Student: A loop tyrosine in the target, a DUF7294 domain-containing protein from Eurybiavirus, meets side chains from several parts of this 88-residue minibinder.

The target sequence is MLSLYNVLSILLMFYDEQETLEKVIVDIPSRTFTIVSDKGDTKKISCNPDQFMRVLEVVREMVPVTDVSYV

The starting binder is PKLILSDVSEEEIQEAVDKLKKRGMSDEKAEELLEFLEKIKEVEDEEERAKLVAPFLIRLFKDQGLFGKLGARIGEELLDDDFSVESN

Co-folded model of the target and the binder:
């Protein structure tokens, strides 16, 4: 469901003009993505199996393979 | 639809906008965000809201680095589901 809260949450979590991506760490057993910025900020996203597959496709589409690691 | 829209006060919205400006959001983009939030607040159809939100987020993040763009795209994939994000 799309709400004001969801829009604001995405912006507050990720909108920062001063940050770029350092790497993405994929933890398949736990279905967790850790997104690491060049400033040392991390966002850890926990997914159910269906969400995990959808997010993994986004990561593979947008992130250079050399910046993705698997644990 | 959930009552999530009624759970966000004008004070919370203004605090969020103030934080976004400190992170580099221009006054023009902040005003666009406020106008967009008012627009989707009145849209009751969930499918219509989704058609409005995705392009808007893409436009707001256009000048961002890959950290923000990736986050926005992940958020779009998970908008209709519960998900958890932890920050350092």
């Amino acid at each position: 469901m799309l709400s004001l809260y969801n829009v604001l949450s995405i912006l507050l979590m990720f909108y920062d003009e001063q940050e770029t991506l350092e790497k993405v760490i994929v933890d398949i057993p736990s279905r967790t993505f850790t997104i690491v910025s060049d400033k040392g900020d991390t966002k850890k996203i926990s997914c159910n199996p269906d969400q995990f597959m959808r997010v993994l496709e986004v990561v593979r589409e947008m992130v250079p393979v050399t910046d993705v690691s698997y644990v | 639809p959930k009552l999530i829209l009624s759970d966000v006060s004008e004070e919370e919205i203004q605090e969020a906008v103030d934080k976004l400006k400190k992170r580099g959001m221009s006054d023009e983009k902040a005003e666009e965000l406020l106008e967009f939030l008012e627009k989707i607040k009145e849209v009751e159809d969930e499918e219509e809201r989704a058609k409005l939100v995705a392009p808007f987020l893409i436009r707001l993040f256009k000048d961002q680095g890959l950290f923000g763009k990736l986050g926005a795209r992940i958020g779009e994939e998970l908008l209709d589901d519960d998900f958890s994000v932890e920050s350092n």

Tutor: That is the target's Tyr15, just past a leucine-rich helix. The structures and binding effects here, however plausible, are computed rather than measured. Each mutant changes the binder and is compared with the current lead, initially the starting design.

Student: Can I order V85L without worrying about losing binding?

Tutor: Yes, predicted binding holds steady. On the binder's terminal strand, leucine keeps valine's packing against target Met13 and Ile45 but loses Lys43. The extra carbon brings no evident advantage, and the lead stays.

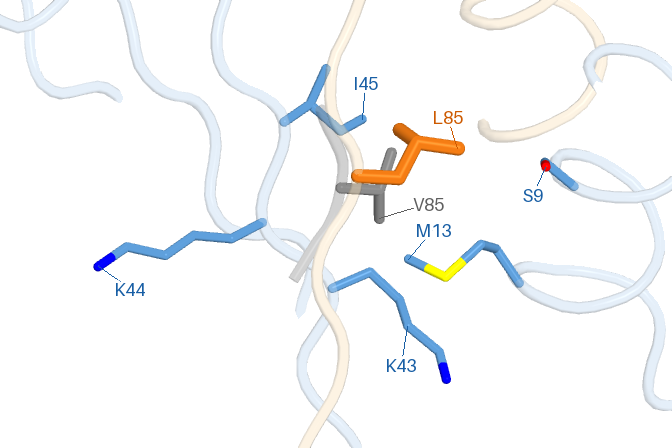
V85L near target Met13, Lys43 and Ile45, with the old side chain gray, the new one orange and target residues blue. Here and below, any dashes link polar atoms that lie close in one sampled model; the text counts only contacts that most of the models share.

Student: How would you classify M25H+L79T?

Tutor: Strongly affinity-reducing, by prediction. In the lead, binder loop residue Met25 packs against target Tyr15, and Leu79 against target Leu2 and Ile10. Making both more polar may weaken those patches, but the mutant has no reliable pose to inspect.

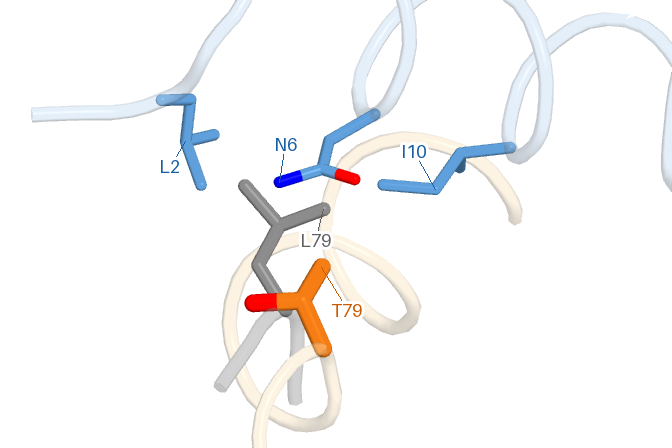
L79T with target Leu2, Asn6 and Ile10.

Student: What's the likely effect of E77D+D81E?

Tutor: No real change is predicted. Shortening binder residue 77 loses its salt bridge to target Arg54 and its packing on Val58. Binder Glu81 keeps the neighboring bridge to Arg54 and adds a hydrogen bond to target Gln51, perhaps compensating.

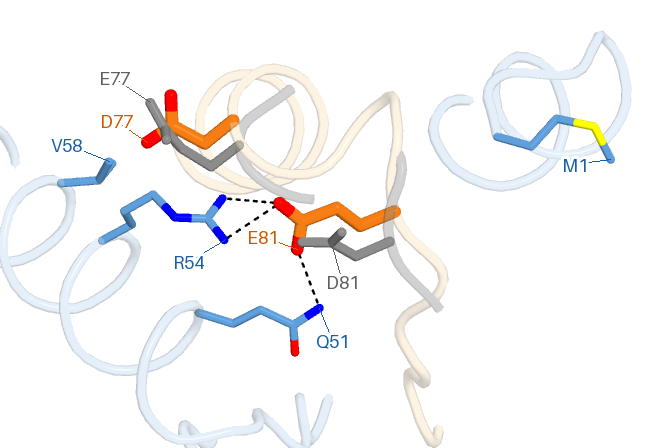
E77D+D81E with target Gln51, Arg54 and Val58.

Student: Does F67L damage the interface?

Tutor: No, predicted binding improves, making this the current lead. On the binder's fourth helix, leucine still meets target Phe14, Glu19, Thr20, Leu21 and Lys43, while giving up Ile35, Val36 and Ser37. The smaller side chain may fit this hollow with less crowding.

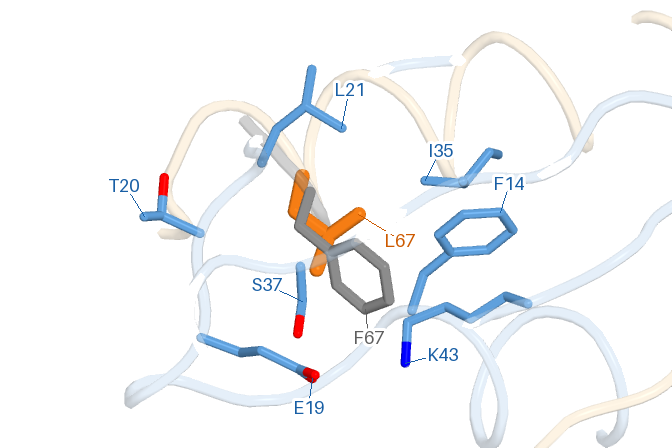
F67L among target Phe14, Leu21, Ile35, Ser37 and Lys43.

Student: Would L20E+R49K+L67F give me a better binder?

Tutor: No, the prediction is far worse, and the pose shifts. Binder Glu20 retains target Leu12 but loses Leu11 and Tyr15, plausibly because charge suits that greasy surface poorly. Binder Lys49 loses arginine's hydrogen bond to the target's Leu2 backbone, and Phe67 regains its old contacts. Any of the three could contribute.

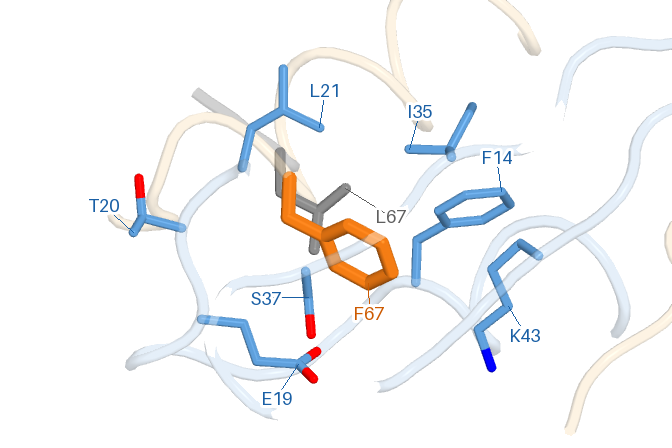
L67F with target Phe14, Leu21, Ile35 and Ser37.

Student: Can I order R23K+L78I without risking binding?

Tutor: Yes, binding is expected to improve, and both substitutions join the lead. In the first helix, binder Lys23 stays against target Tyr15 and Asp16 but drops arginine's hydrogen bond to the Leu12 backbone. In the fourth, binder Ile78 keeps target Cys47, Gln51 and Val55 but loses Ile45. Nearby binder Leu79 gains packing, which may help, though neither substitution can be credited alone.

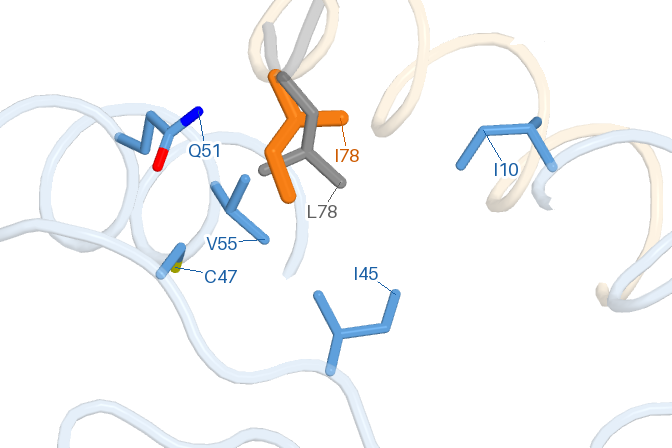
L78I with target Ile45, Cys47, Gln51 and Val55.

Student: Where does L79V+D80S fall: enhancing, reducing or neutral?

Tutor: Affinity-reducing, in the prediction. In the loop after the fourth helix, binder Val79 keeps target Asn6 and Val7 but no longer reaches Ile10. Binder Ser80 loses aspartate's salt bridge to target Arg54. Lost reach and lost charge could both matter.

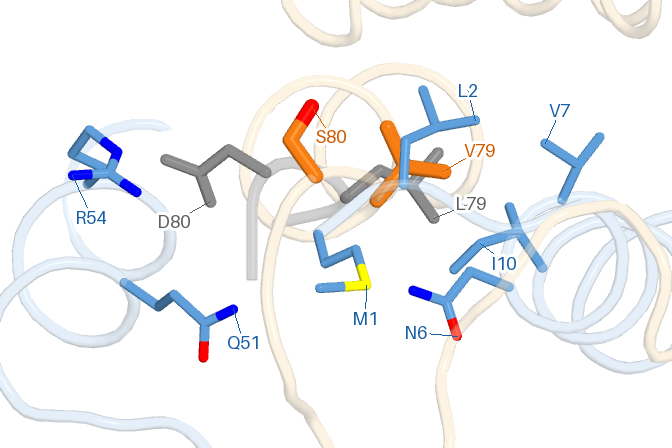
L79V+D80S with target Asn6, Val7, Ile10 and Arg54.

Student: What should I expect from L60I+D80S+S84I?

Tutor: A predicted loss in binding. Binder residue 60 only grazes target Leu11 and Tyr15 either way. Binder Ser80 again gives up the bridge to target Arg54, while Ile84 loses its backbone pairing with target Ser46 and meets Met1 instead. Both mutants carrying D80S fall behind, which makes it a suspect without isolating it.

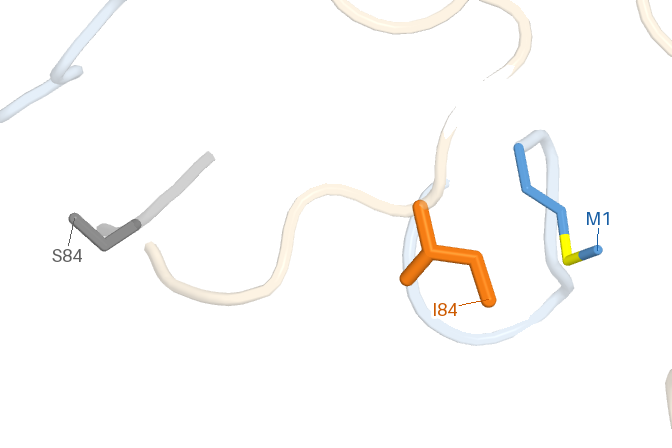
S84I near target Met1, with the old binder laid onto the new pose.

Student: Can you tell me whether L67F+G71A harms the interface?

Tutor: Yes, predicted binding suffers badly. Binder Phe67 again extends to target Ile35, Val36 and Ser37, while Ala71 presses on target Phe14, which glycine hardly touched. Binder Leu20 and Lys23 lose target Tyr15. Added bulk at neighboring helix positions may be pushing the binder out of its fit.

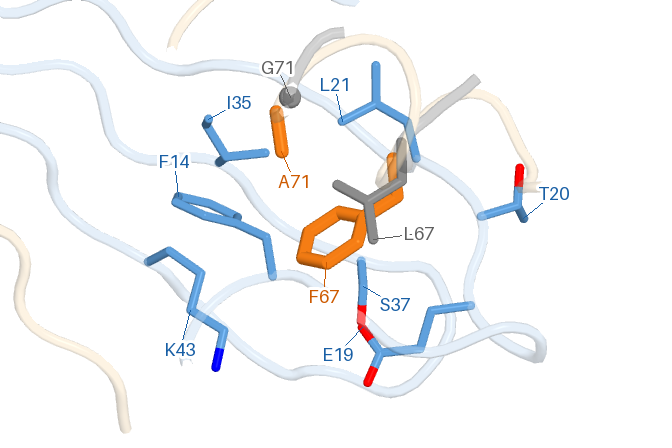
L67F+G71A with target Phe14, Leu21 and Ile35.

Student: Would L5Y+S84I+V85L improve on what I have now?

Tutor: Yes, it is a better binder by prediction, and becomes the current lead. Binder Tyr5, like the leucine before it, only brushes target Leu4. Binder Ile84 keeps the backbone pairing with target Ser46 this time, and its branching generally suits strands. Binder Leu85 adds target Ser9 and Ile45 to Met13. Since V85L alone looked neutral earlier, the gain may depend on its surroundings or the other substitutions.

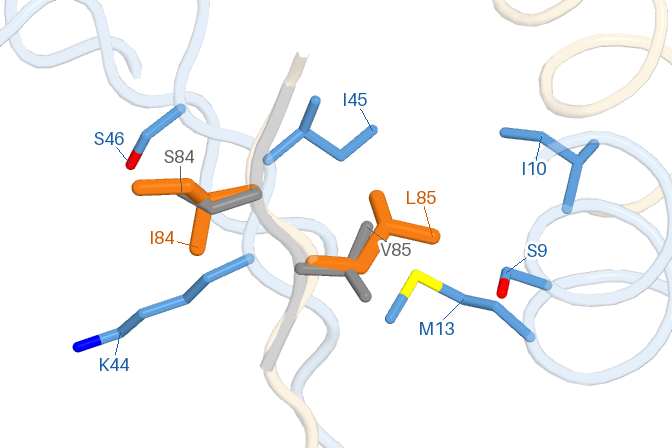
S84I+V85L with target Ser9, Met13, Ile45 and Ser46.

Student: Is D7Y+L79Y+L85T safe to order?

Tutor: No, predicted binding drops sharply. Binder Tyr7 loses aspartate's hydrogen bonds to target Ser3 and the Leu4 backbone, where a negative charge suits the start of a helix. Binder Tyr79 loses target Val7, and the smaller, polar Thr85 keeps only target Met13. The damage cannot be assigned to one site.

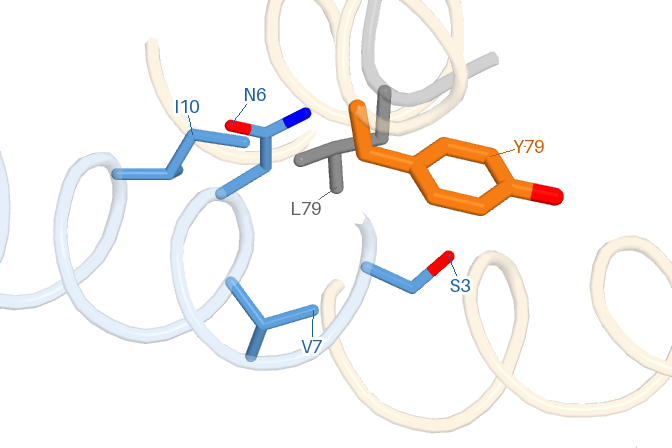
L79Y with target Ser3, Asn6 and Val7.

Student: How do you classify K23Y+K29V+E77D?

Tutor: The prediction is strongly affinity-reducing, with no trustworthy pose. In the lead, binder Lys23 lies against target Tyr15 and Asp16, binder Lys29 hydrogen-bonds to that tyrosine, and binder Glu77 bridges to target Arg54. E77D was tolerated in an earlier pair, so suspicion leans toward the lysine replacements.

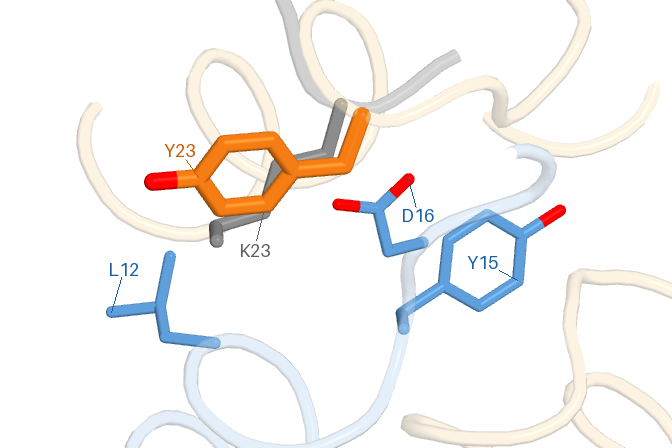
K23Y near target Tyr15 and Asp16, with the mutant laid onto the earlier design's pose.

Student: What is L20R+Q64N+I74L likely to do?

Tutor: A large loss in binding is predicted. Binder Arg20 keeps leucine's contacts and adds a hydrogen bond to the target's Tyr15 backbone, but puts charge beside Leu11 and Leu12, which may be costly. Binder Asn64 preserves glutamine's contacts, and Leu74 trades target Ile45 for Val58. Farther away, binder Asp7 loses bonds to the target. These contacts don't fully explain the drop.

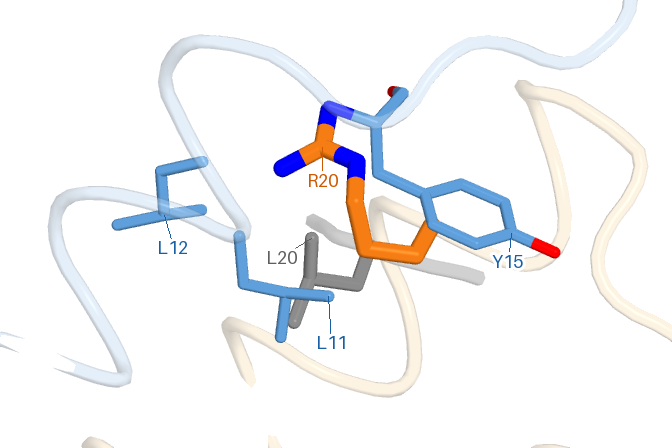
L20R with target Leu11, Leu12 and Tyr15.

Student: Would L79V+F83V damage the interface?

Tutor: Yes, severely, according to the prediction. Binder Leu79 packed against target Asn6 and Val7, and Phe83 against Asn6 and Ile10. Both valines make only glancing contact, suggesting that the loop becomes too lean to cover this part of the target helix.

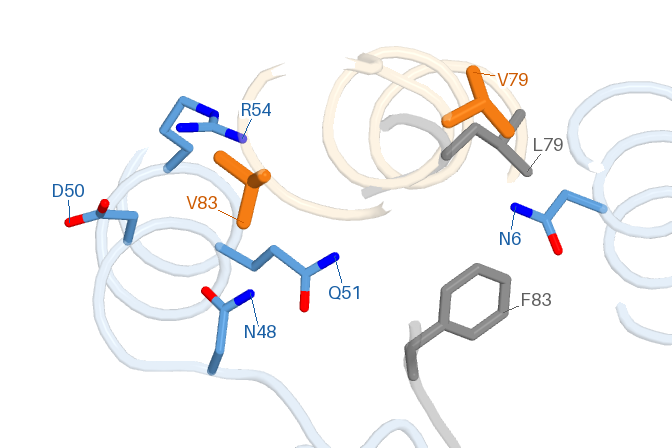
L79V+F83V near target Asn6, Gln51 and Arg54, with the old binder laid onto the new pose.

Student: Would F83V alone give me a better binder?

Tutor: No, an equivalent one by prediction. The ring's packing on target Asn6 and Ile10 disappears, but binder Leu85 picks up both residues. That points to L79V, or the combination, as the previous mutant's problem.

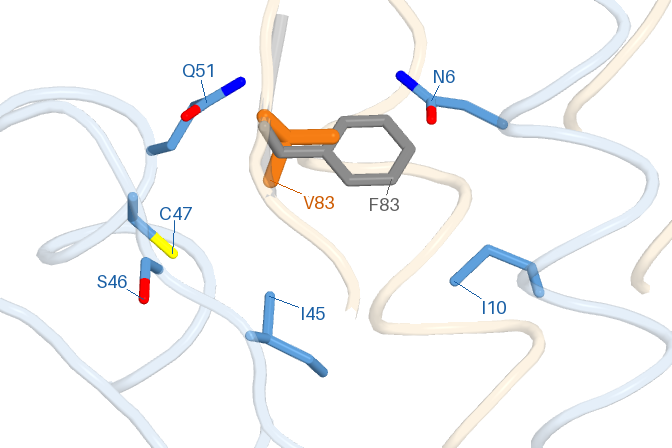
F83V with target Asn6, Ile10, Ile45 and Gln51.

Student: Can I order K39E+L60M and keep my binding?

Tutor: Yes, it is expected to hold. Binder residue 39, on the second helix, has no consistent target contact with either charge. Binder Met60, like leucine, merely skims target Leu11 and Tyr15. Both seem peripheral, and the lead stays.

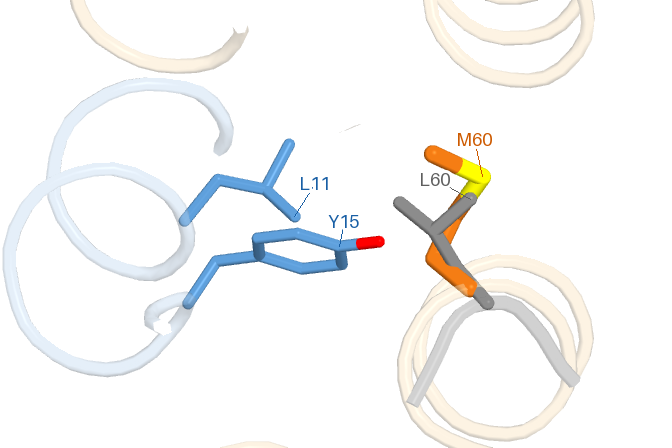
L60M with target Leu11 and Tyr15.

Student: Which class does L66R+E77Q belong in?

Tutor: Neutral, as modelled. Binder Arg66 loses target Met62 but keeps Leu21, hydrogen-bonds to its backbone and forms a salt bridge with target Asp67. Binder Gln77 replaces the bridge to target Arg54 with a hydrogen bond and packs on Val58. These exchanges may balance out.

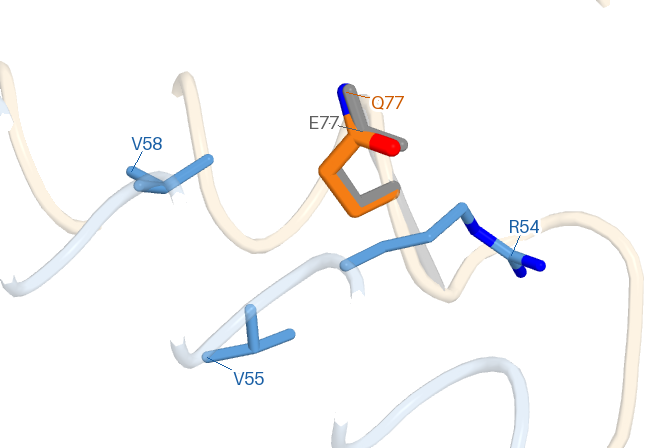
E77Q with target Arg54, Val55 and Val58.

Student: What's the likely effect of K19R+E86D?

Tutor: Little predicted change. Binder Arg19 packs on target Leu12 as lysine did, and binder Asp86 keeps the backbone pairing with target Lys44. Both preserve charge and contacts, and neither is carried forward.

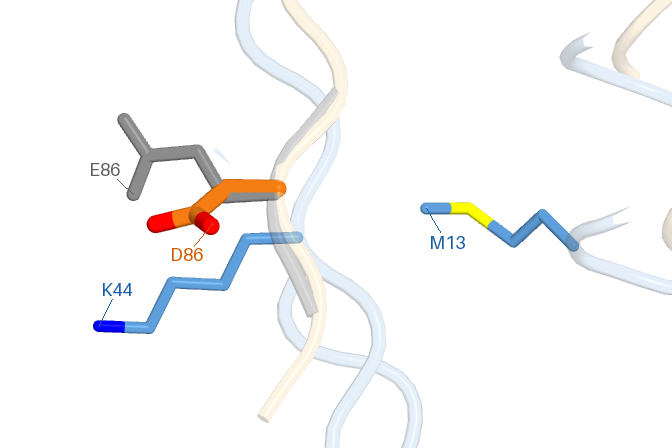
E86D with target Met13 and Lys44.

Student: Which design comes out best overall?

Tutor: The one carrying L5Y+R23K+F67L+L78I+S84I+V85L. Its predicted binding is far better than the starting design's, with a confidently modelled interface.

Its sequence is PKLIYSDVSEEEIQEAVDKLKKKGMSDEKAEELLEFLEKIKEVEDEEERAKLVAPFLIRLFKDQGLLGKLGARIGEEILDDDFILESN

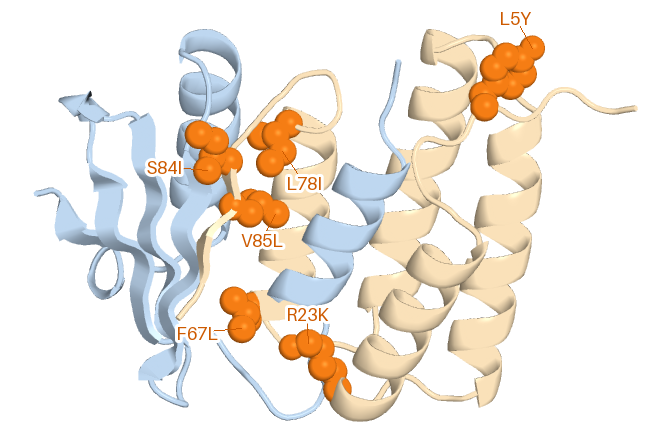
The final complex, with the target pale blue, the binder pale orange and side chains that differ from the start as orange spheres.

Student: So what does this target want from a binder?

Tutor: The predictions favor close hydrophobic packing without excess bulk. The clearest case is leucine over phenylalanine at binder position 67, beside target Phe14 and Leu21. They also favor binder Leu20 and Phe61 against target Leu11 and Tyr15, Leu79 along the target's first helix, and a hydrophobic residue at 85 against target Met13.

Around that core, they favor binder Lys23 and Lys29 by target Tyr15, Asp7 and Arg49 bonding near the target's N-terminus, and Asp80 facing target Arg54. The binder's terminal strand should stay paired with the target's Lys44 and Ser46 backbone. Binder positions 19, 39, 60, 66, 77, 83 and 86 appear more forgiving.

They disfavor charge at binder position 20, extra bulk around 67 and 71, replacing Leu79, and removing the charge at 80. Most of those warnings come from combined substitutions, so each is an inference.